The target was a purine catabolism PurC-like domain-containing protein from Mediterraneibacter, possibly represented here by a single domain. Its site combined a largely hydrophobic helical surface with a neighbouring strand and loops, against which a 94-residue minibinder laid its first and second helices.

Target sequence: MKYTVKDLLESKQFPEMKLISGESELDREIKGARILEVPNMELFLSGGEILLTSLRTYENVEYQEFLEHLEGISKKHISAFVVREDQKTELQRSYLTILLEYAKSHQIPVIEIPKTMHYWGIIKHVLTCIYDMETAKLTYFKTTHDSLGGGVALLIS

Starting binder sequence: MSEERERRYSRDIAEYAELLLRQFRVFVRENPDADDETLLNKAKKLFYSAIELMIVYDFFDEADEYAELAKKLESAEEVIKTFEEMKEEYRRRA

Computed backbone of the complex, before any changes:
């Protein structure tokens, strides 16, 4: 049981999501969701995240520093970029172009969402789906252990 | 409107904190041999995720206060206790 980029894209809850590259990598497992709108966030990546961003945090970041952040992110084996159409400056638009080329060359899926879509709805949906799958695993293990000697349901309500 | 918006955002933060705390519990169960440093680092990564949502919602003072508190935390147990307190505070605000 795993939740994938394909599962996110096929969700009826987000019809405005559009895959714009990386269609060969839709089987990547999503293990978390994280917002990339603050500095120094790459230190907090564990791998398997989708990264939600409009690139606003890079307004005052030099080109070489931006490339270093992308390299740091790619080393964490993230599952997809989710880019919100909300670039306010020419610099943000140019960095979006660089991100798209970088993601394509590293075979990282890129999903586009409109500026009216809130990050929280996506995060809640993704994490709830991941937990539903983990809860199903825990129920299976608990049921097996109950048949061997009893116990209490492991589900969290 | 501003009051309604604040209640909605507080509910969102509390719900996110709950989901992140569940993610930590899953991590612990899937990594029974994780050492204290690994558990601390994972707990802090998740705690900072909640702070990032506060920043997205323009709760900069709260985000700064929790970030300063996080610097003082030296065990996963301390982080998780603080995380639970944050969740309950935002439930009260909702």
């Amino acid at each position: 049981m795993k939740y994938t980029v394909k599962d996110l894209l096929e969700s009826k809850q987000f019809p405005e999501m559009k895959l714009i590259s990386g269609e060969s990598e839709l089987d990547r497992e999503i293990k978390g969701a994280r917002i990339l709108e603050v500095p120094n966030m790459e230190l907090f990546l564990s791998g398997g995240e989708i990264l939600l961003t409009s690139l606003r945090t890079y307004e005052n970041v030099e080109y070489q520093e931006f490339l270093e952040h992308l390299e740091g992110i790619s080393k964490k084996h993230i599952s997809a970029f989710v880019v919100r159409e909300d670039q306010k400056t020419e610099l943000q638009r140019s960095y979006l172009t660089i991100l798209l080329e970088y993601a394509k060359s590293h075979q990282i899926p890129v999903i586009e969402i409109p500026k009216t879509m809130h990050y929280w709805g996506i995060i809640k949906h993704v994490l709830t789906c991941i937990y539903d799958m983990e809860t199903a695993k825990l129920t299976y293990f608990k049921t097996t252990h109950d048949s061997l000697g009893g116990g209490v349901a492991l589900l969290i309500s | 409107m501003s009051e309604e918006r604040e209640r909605r955002y507080s509910r969102d933060i509390a719900e996110y904190a709950e989901l992140l705390l569940r993610q930590f519990r899953v991590f612990v169960r899937e990594n029974p041999d994780a050492d204290d440093e690994t558990l601390l680092n994972k707990a802090k990564k998740l705690f900072y995720s909640a702070i990032e949502l506060m920043i997205v919602y323009d709760f900069f003072d709260e985000a700064d206060e929790y970030a300063e508190l996080a610097k003082k935390l030296e065990s996963a147990e301390e982080v998780i206790k603080t995380f639970e307190e944050m969740k309950e505070e935002y439930r009260r605000r909702a």

All structures and changes in binding described here were computed, and none was measured in the laboratory. Each design was built on, and compared with, the best one so far, called the working design.

## Design 1: Q23→L and R25→Q

In the binder's first helix, Q23 only grazed target K31 and L127, and R25 grazed target I156. Replacing them with leucine and glutamine gave a large predicted improvement, and this became the working design. L23 lay against target L127 and Y131, whereas Q25 made no lasting contact. Leucine plausibly suited this hydrophobic patch better than a polar amide, although neither replacement was tested alone.

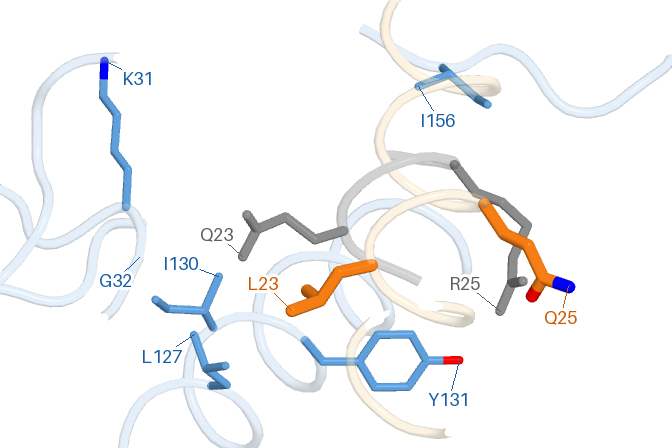
Q23→L and R25→Q near target K31, L127, Y131 and I156, with old side chains in gray, new ones in orange and target residues in blue. Each close-up shows one of several predicted models, with close polar atoms joined by dashes; the discussion ignores those that don't recur across predictions.

## Design 2: D12→N

Binder D12, in the first helix, rested against target W120 and hydrogen-bonded to it. The asparagine variant was predicted to bind much more weakly and was set aside. N12 kept both interactions, so the local contacts did not explain the result. Elsewhere, binder Y16 gained a hydrogen bond, but L23 left target Y131, and binder K45 and E52 lost hydrogen bonds, suggesting a wider shift in fit.

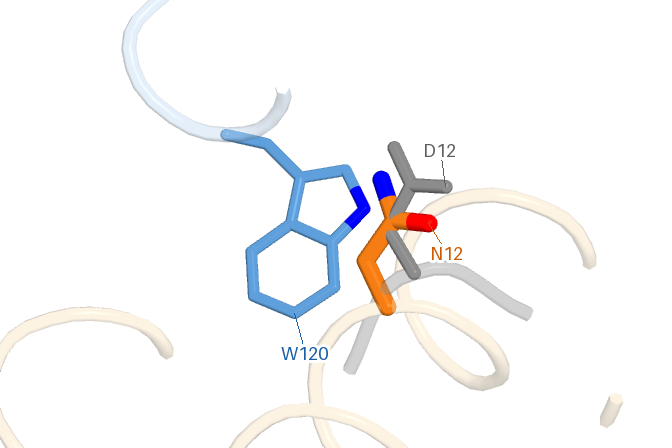
D12→N beside target W120.

## Design 3: L19→F

Binder L19, midway along the first helix, lay against target L127. In the prediction, phenylalanine here strongly disfavored complex formation, and leucine was retained. The variant could not be placed reliably on the target, so its contacts were unknown. A rigid ring may have fitted poorly where the helices met.

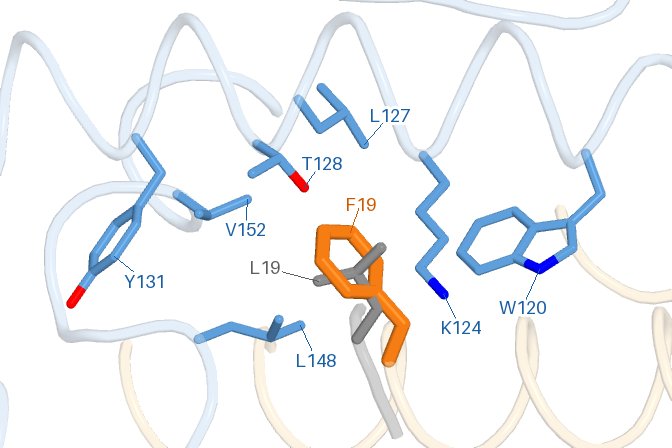
L19→F among target W120, K124, L127, T128 and Y131.

## Design 4: Y16→A

Binder Y16, in the first helix, covered target W120, I123 and L127. The alanine variant was predicted to be about as good a binder, and the working design stood. A16 reached only W120, whose hydrogen bond passed from binder D12 to E15. Despite its broad contact, the tyrosine ring appeared dispensable.

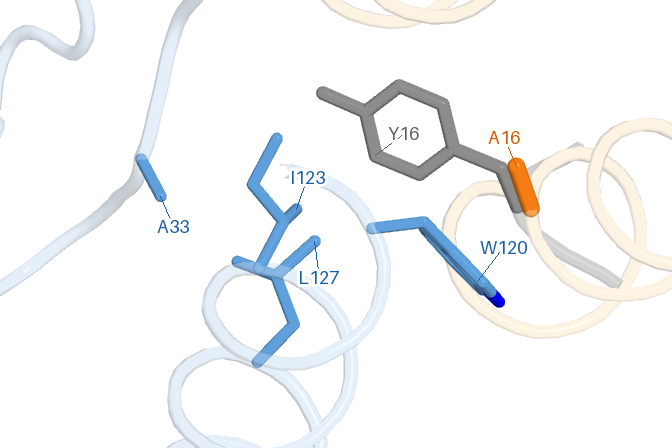
Y16→A with target A33, W120, I123 and L127.

## Design 5: R22→M

Binder R22, also in the first helix, leaned on target Y131. Methionine left the modelled strength of the interface essentially intact and was not adopted. M22 still met Y131, although binder R29 lost touch with target L138. The ring probably needed only an aliphatic chain beside it, which both residues supplied.

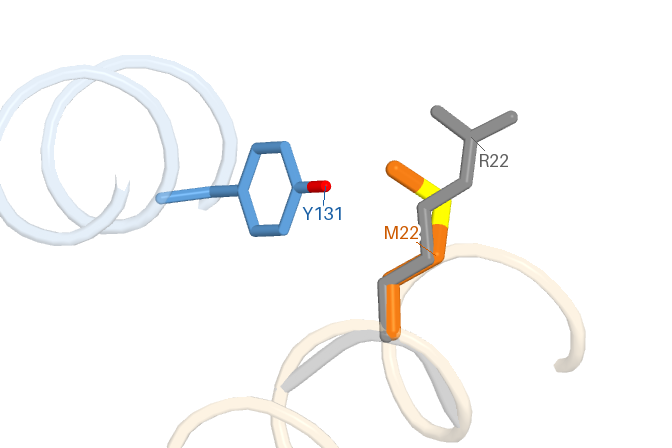
R22→M beside target Y131.

## Design 6: K45→L

In the second helix, binder K45 lay across target F44, made a hydrogen bond involving backbone with target R34, and formed another with target S46. Its replacement by leucine brought a large predicted impairment and was discarded. The leucine only brushed R34 and F44. Lysine probably suited the position because its long chain could cover the ring while its amine reached a polar partner.

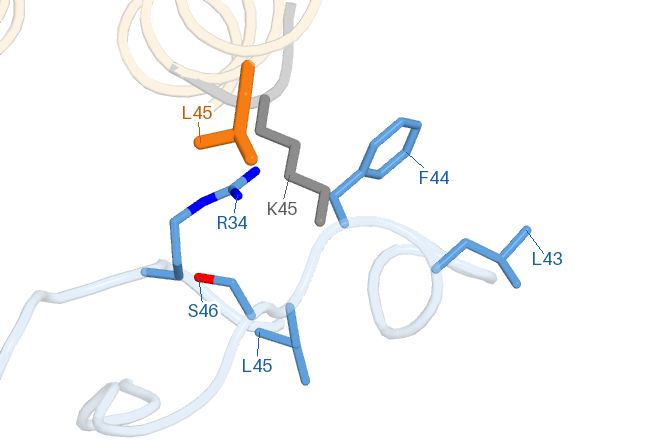
K45→L near target R34, F44 and S46.

## Design 7: L21→M

Binder L21, in the first helix, had no persistent contact with the target. The methionine variant was predicted to bind more strongly and became the working design. M21 made no lasting contact either, so the interface did not account for the gain. An effect on the binder's own packing was possible.

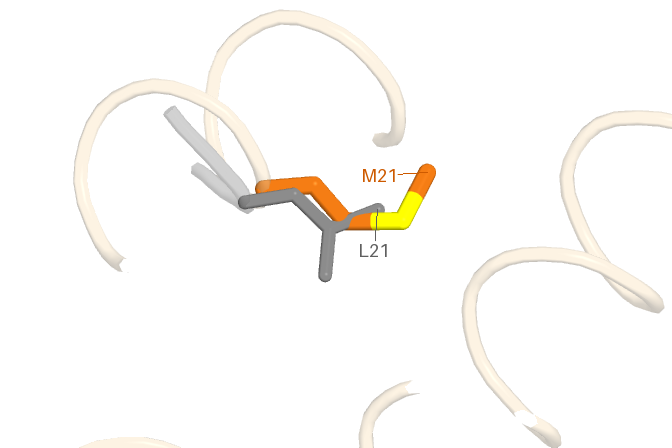
L21→M, with no target residue close enough to be drawn.

## Design 8: L19→K

Lysine was next placed at binder position 19, where leucine met target L127. This seemed, in the prediction, to strongly disfavor the complex, and it was not kept. No dependable binding arrangement emerged. A charge would be poorly accommodated against L127 and near target K124, but the phenylalanine result suggested that shape mattered too.

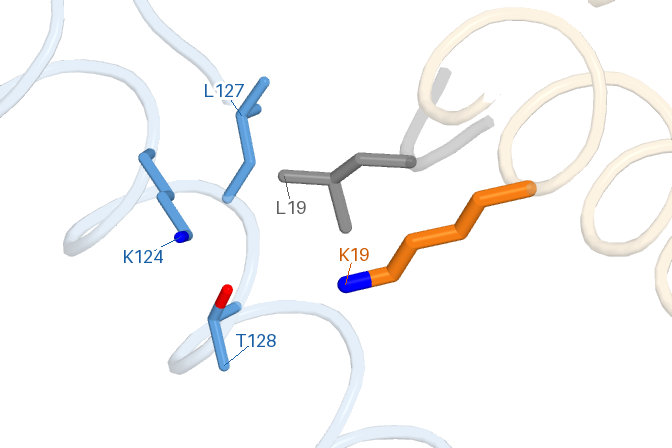
L19→K near target K124, L127 and T128.

## Design 9: Y16→A and L23→H

Binder Y16 now touched target W120 and I123, while L23 touched target L127 and Y131. With alanine and histidine in their places, the variant was predicted to be the weaker binder and was dropped. A16 kept only W120. H23 contacted target L127, I130 and Y131 and hydrogen-bonded to the L127 backbone. Since Y16→A had been neutral in an earlier background, histidine was the likelier cause, perhaps because its added contacts did not repay the burial of a polar ring.

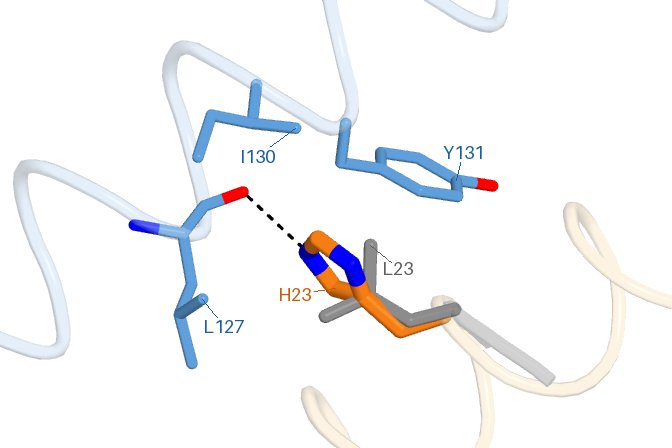
L23→H against target L127, I130 and Y131.

## Design 10: D58→S

Binder D58, in the loop after the second helix, only skimmed target R56. Serine greatly weakened the modelled interface, so aspartate stayed. S58 had no stable target contact. Elsewhere, binder L19 gained contact with target K124, but L23 lost target Y131, and binder E52 and L53 lost their interactions with target I35. Aspartate may have steadied the loop or attracted R56, though its slight contact alone did not explain so large an effect.

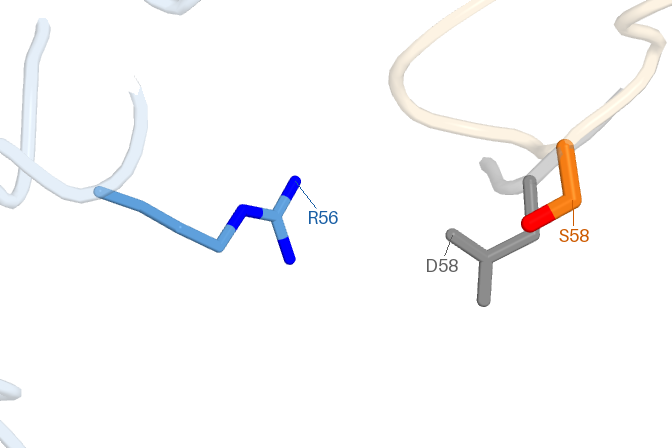
D58→S near target R56.

## Design 11: V26→Q and Y57→F

Binder V26, in the first helix, sat against target Y131 and E134, and Y57, in the second, lightly touched target W120. Glutamine and phenylalanine together produced a large predicted impairment and were rejected. Q26 retained only E134, binder L23 also lost Y131, and F57 remained marginal to W120. Poorer coverage of Y131 was a plausible cause, but the two replacements were not separated.

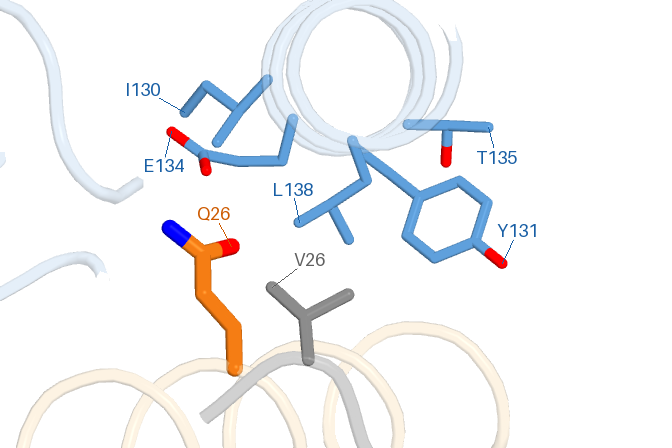
V26→Q with target I130, Y131, E134, T135 and L138.

## Design 12: R29→L

Near the end of the first helix, binder R29 rested on target L138. The leucine variant was expected to bind more strongly and became the working design. L29 kept that contact and also reached target L155. A nonpolar side chain probably matched this pair of leucines better than a charged one.

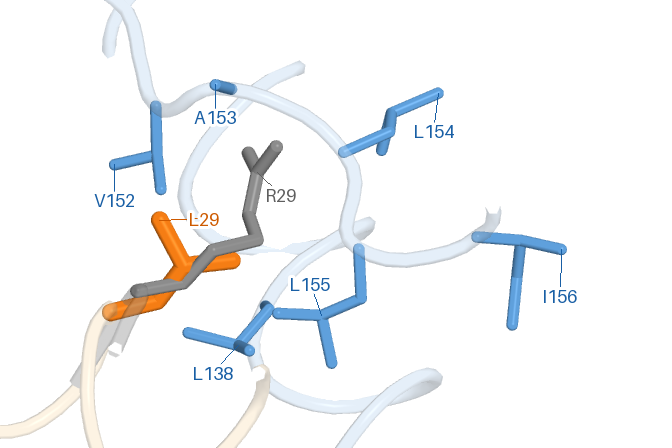
R29→L near target L138 and the segment from V152 to I156.

## Design 13: Y48→F

Binder Y48, in the second helix, lay against target F44. Phenylalanine left predicted complex formation largely unaffected and was not carried forward. F48 preserved the contact, suggesting that the hydroxyl added little to this aromatic pairing.

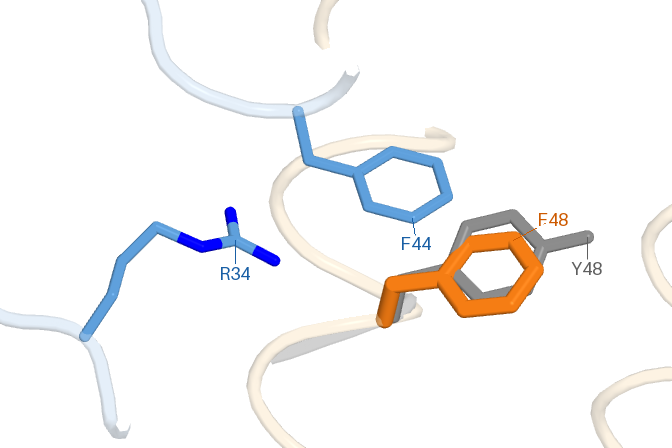
Y48→F beside target R34 and F44.

## Design 14: E52→W

Binder E52, in the second helix, formed a salt bridge with target R34, hydrogen-bonded to the backbone of target I35 and touched target V38. The tryptophan variant was predicted to be much the weaker binder and was abandoned. Its position on the target was uncertain. Tryptophan could not replace the carboxylate's charge pairing, and its bulk may also have crowded the site.

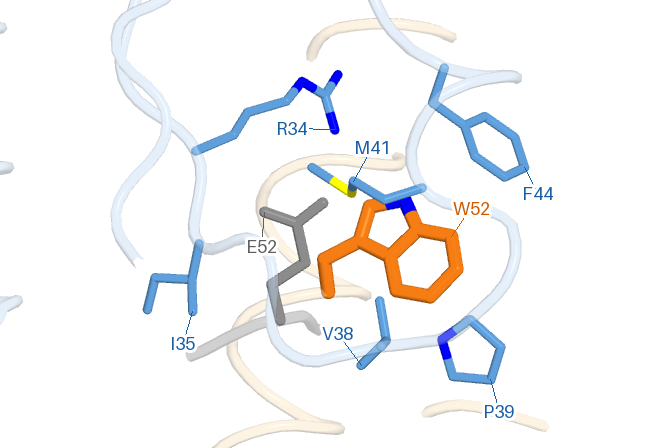
E52→W among target R34, I35, V38, M41 and F44.

## Design 15: E30→N

Binder E30, at the end of the first helix, sat close to the similarly charged target E134. Asparagine left the computed interface about as strong as before, and the working design was unchanged. N30 exchanged the apparent repulsion for a hydrogen bond to E134. At this edge of the site, water may have muted both interactions.

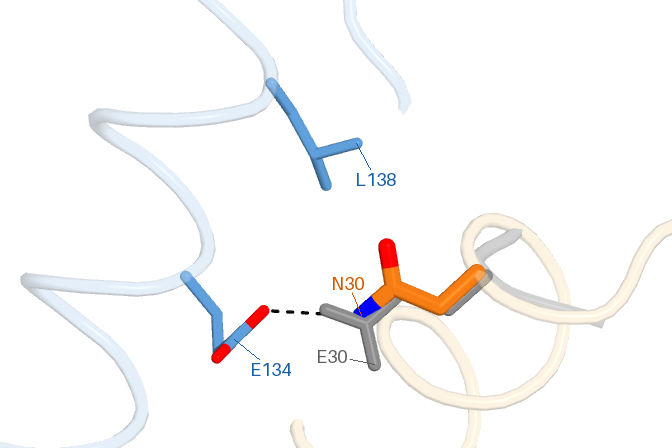
E30→N near target E134 and L138.

## Design 16: L19→H

Histidine was tried in place of binder L19, the neighbour of target L127. The predicted impairment was large, and leucine again remained. As with phenylalanine and lysine, no trustworthy complex was obtained. Together, these results suggested that the position required both the nonpolar character and the compact, branched shape of leucine.

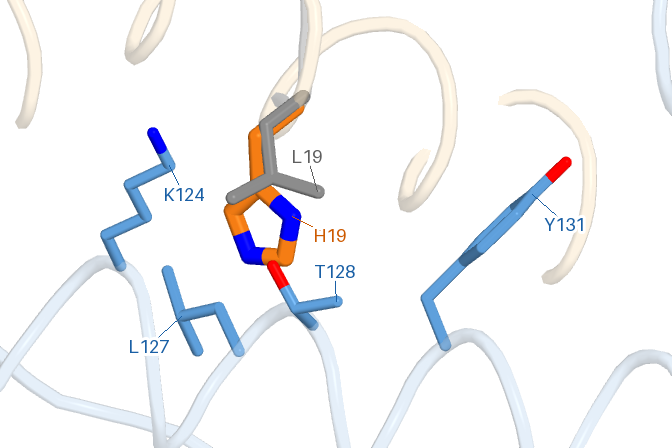
L19→H, laid onto the earlier design's pose, near target K124, L127, T128 and Y131.

## Design 17: D12→W and Y16→M

Binder D12 touched and hydrogen-bonded to target W120, and Y16 touched target W120 and I123. With tryptophan and methionine substituted, the binder was predicted to bind about as strongly, and the pair was not adopted. W12 lay against target H118 and W120, while M16 reached target W120, I123 and L127. Binder Y9 and Y57 also engaged H118, and E15 took over the W120 hydrogen bond, although L53 lost target I35. The new contacts may have offset the losses, so aspartate was apparently not indispensable in this combination.

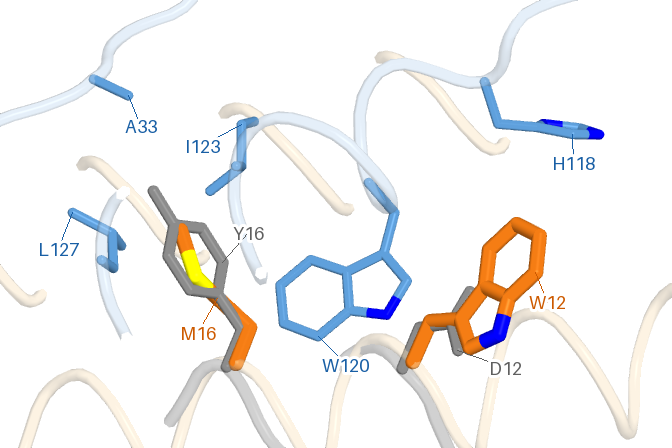
D12→W and Y16→M with target H118, W120, I123 and L127.

## The resulting binder and its site

The best binder overall was design 12, which carried L21→M, Q23→L, R25→Q and R29→L. Its interface was modelled with confidence, and it was predicted to bind far better than the starting design.

Final binder sequence: MSEERERRYSRDIAEYAELLMRLFQVFVLENPDADDETLLNKAKKLFYSAIELMIVYDFFDEADEYAELAKKLESAEEVIKTFEEMKEEYRRRA

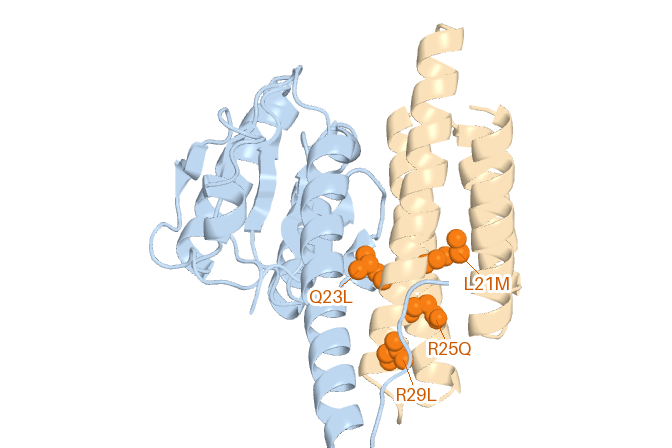
The whole final complex, with the target in pale blue, the binder in pale orange and the side chains that differ from the start as orange spheres.

The predictions favored a strip of aliphatic side chains along the binder's first helix: L19 against target L127, L23 against target L127 and Y131, and L29 against target L138 and L155. Binder V26 also covered Y131, although its support, like that of L23, came from paired replacements. On the second helix, they favored long charged residues, with binder K45 spanning target F44 and S46 and binder E52 pairing with target R34. An aromatic ring at binder position 48 served with or without its hydroxyl, and positions 16, 22 and 30 tolerated the alternatives tried. Binder M21, D12 and D58 were also preferred, for reasons the contacts left unclear.

The predictions argued against rings or a positive charge at binder position 19, leucine at 45, tryptophan at 52, asparagine at 12 and serine at 58, and more tentatively against polar residues at 23 and 26. Overall, they favored well-fitted nonpolar cover for the target's helical surface and specific polar partners around its R34.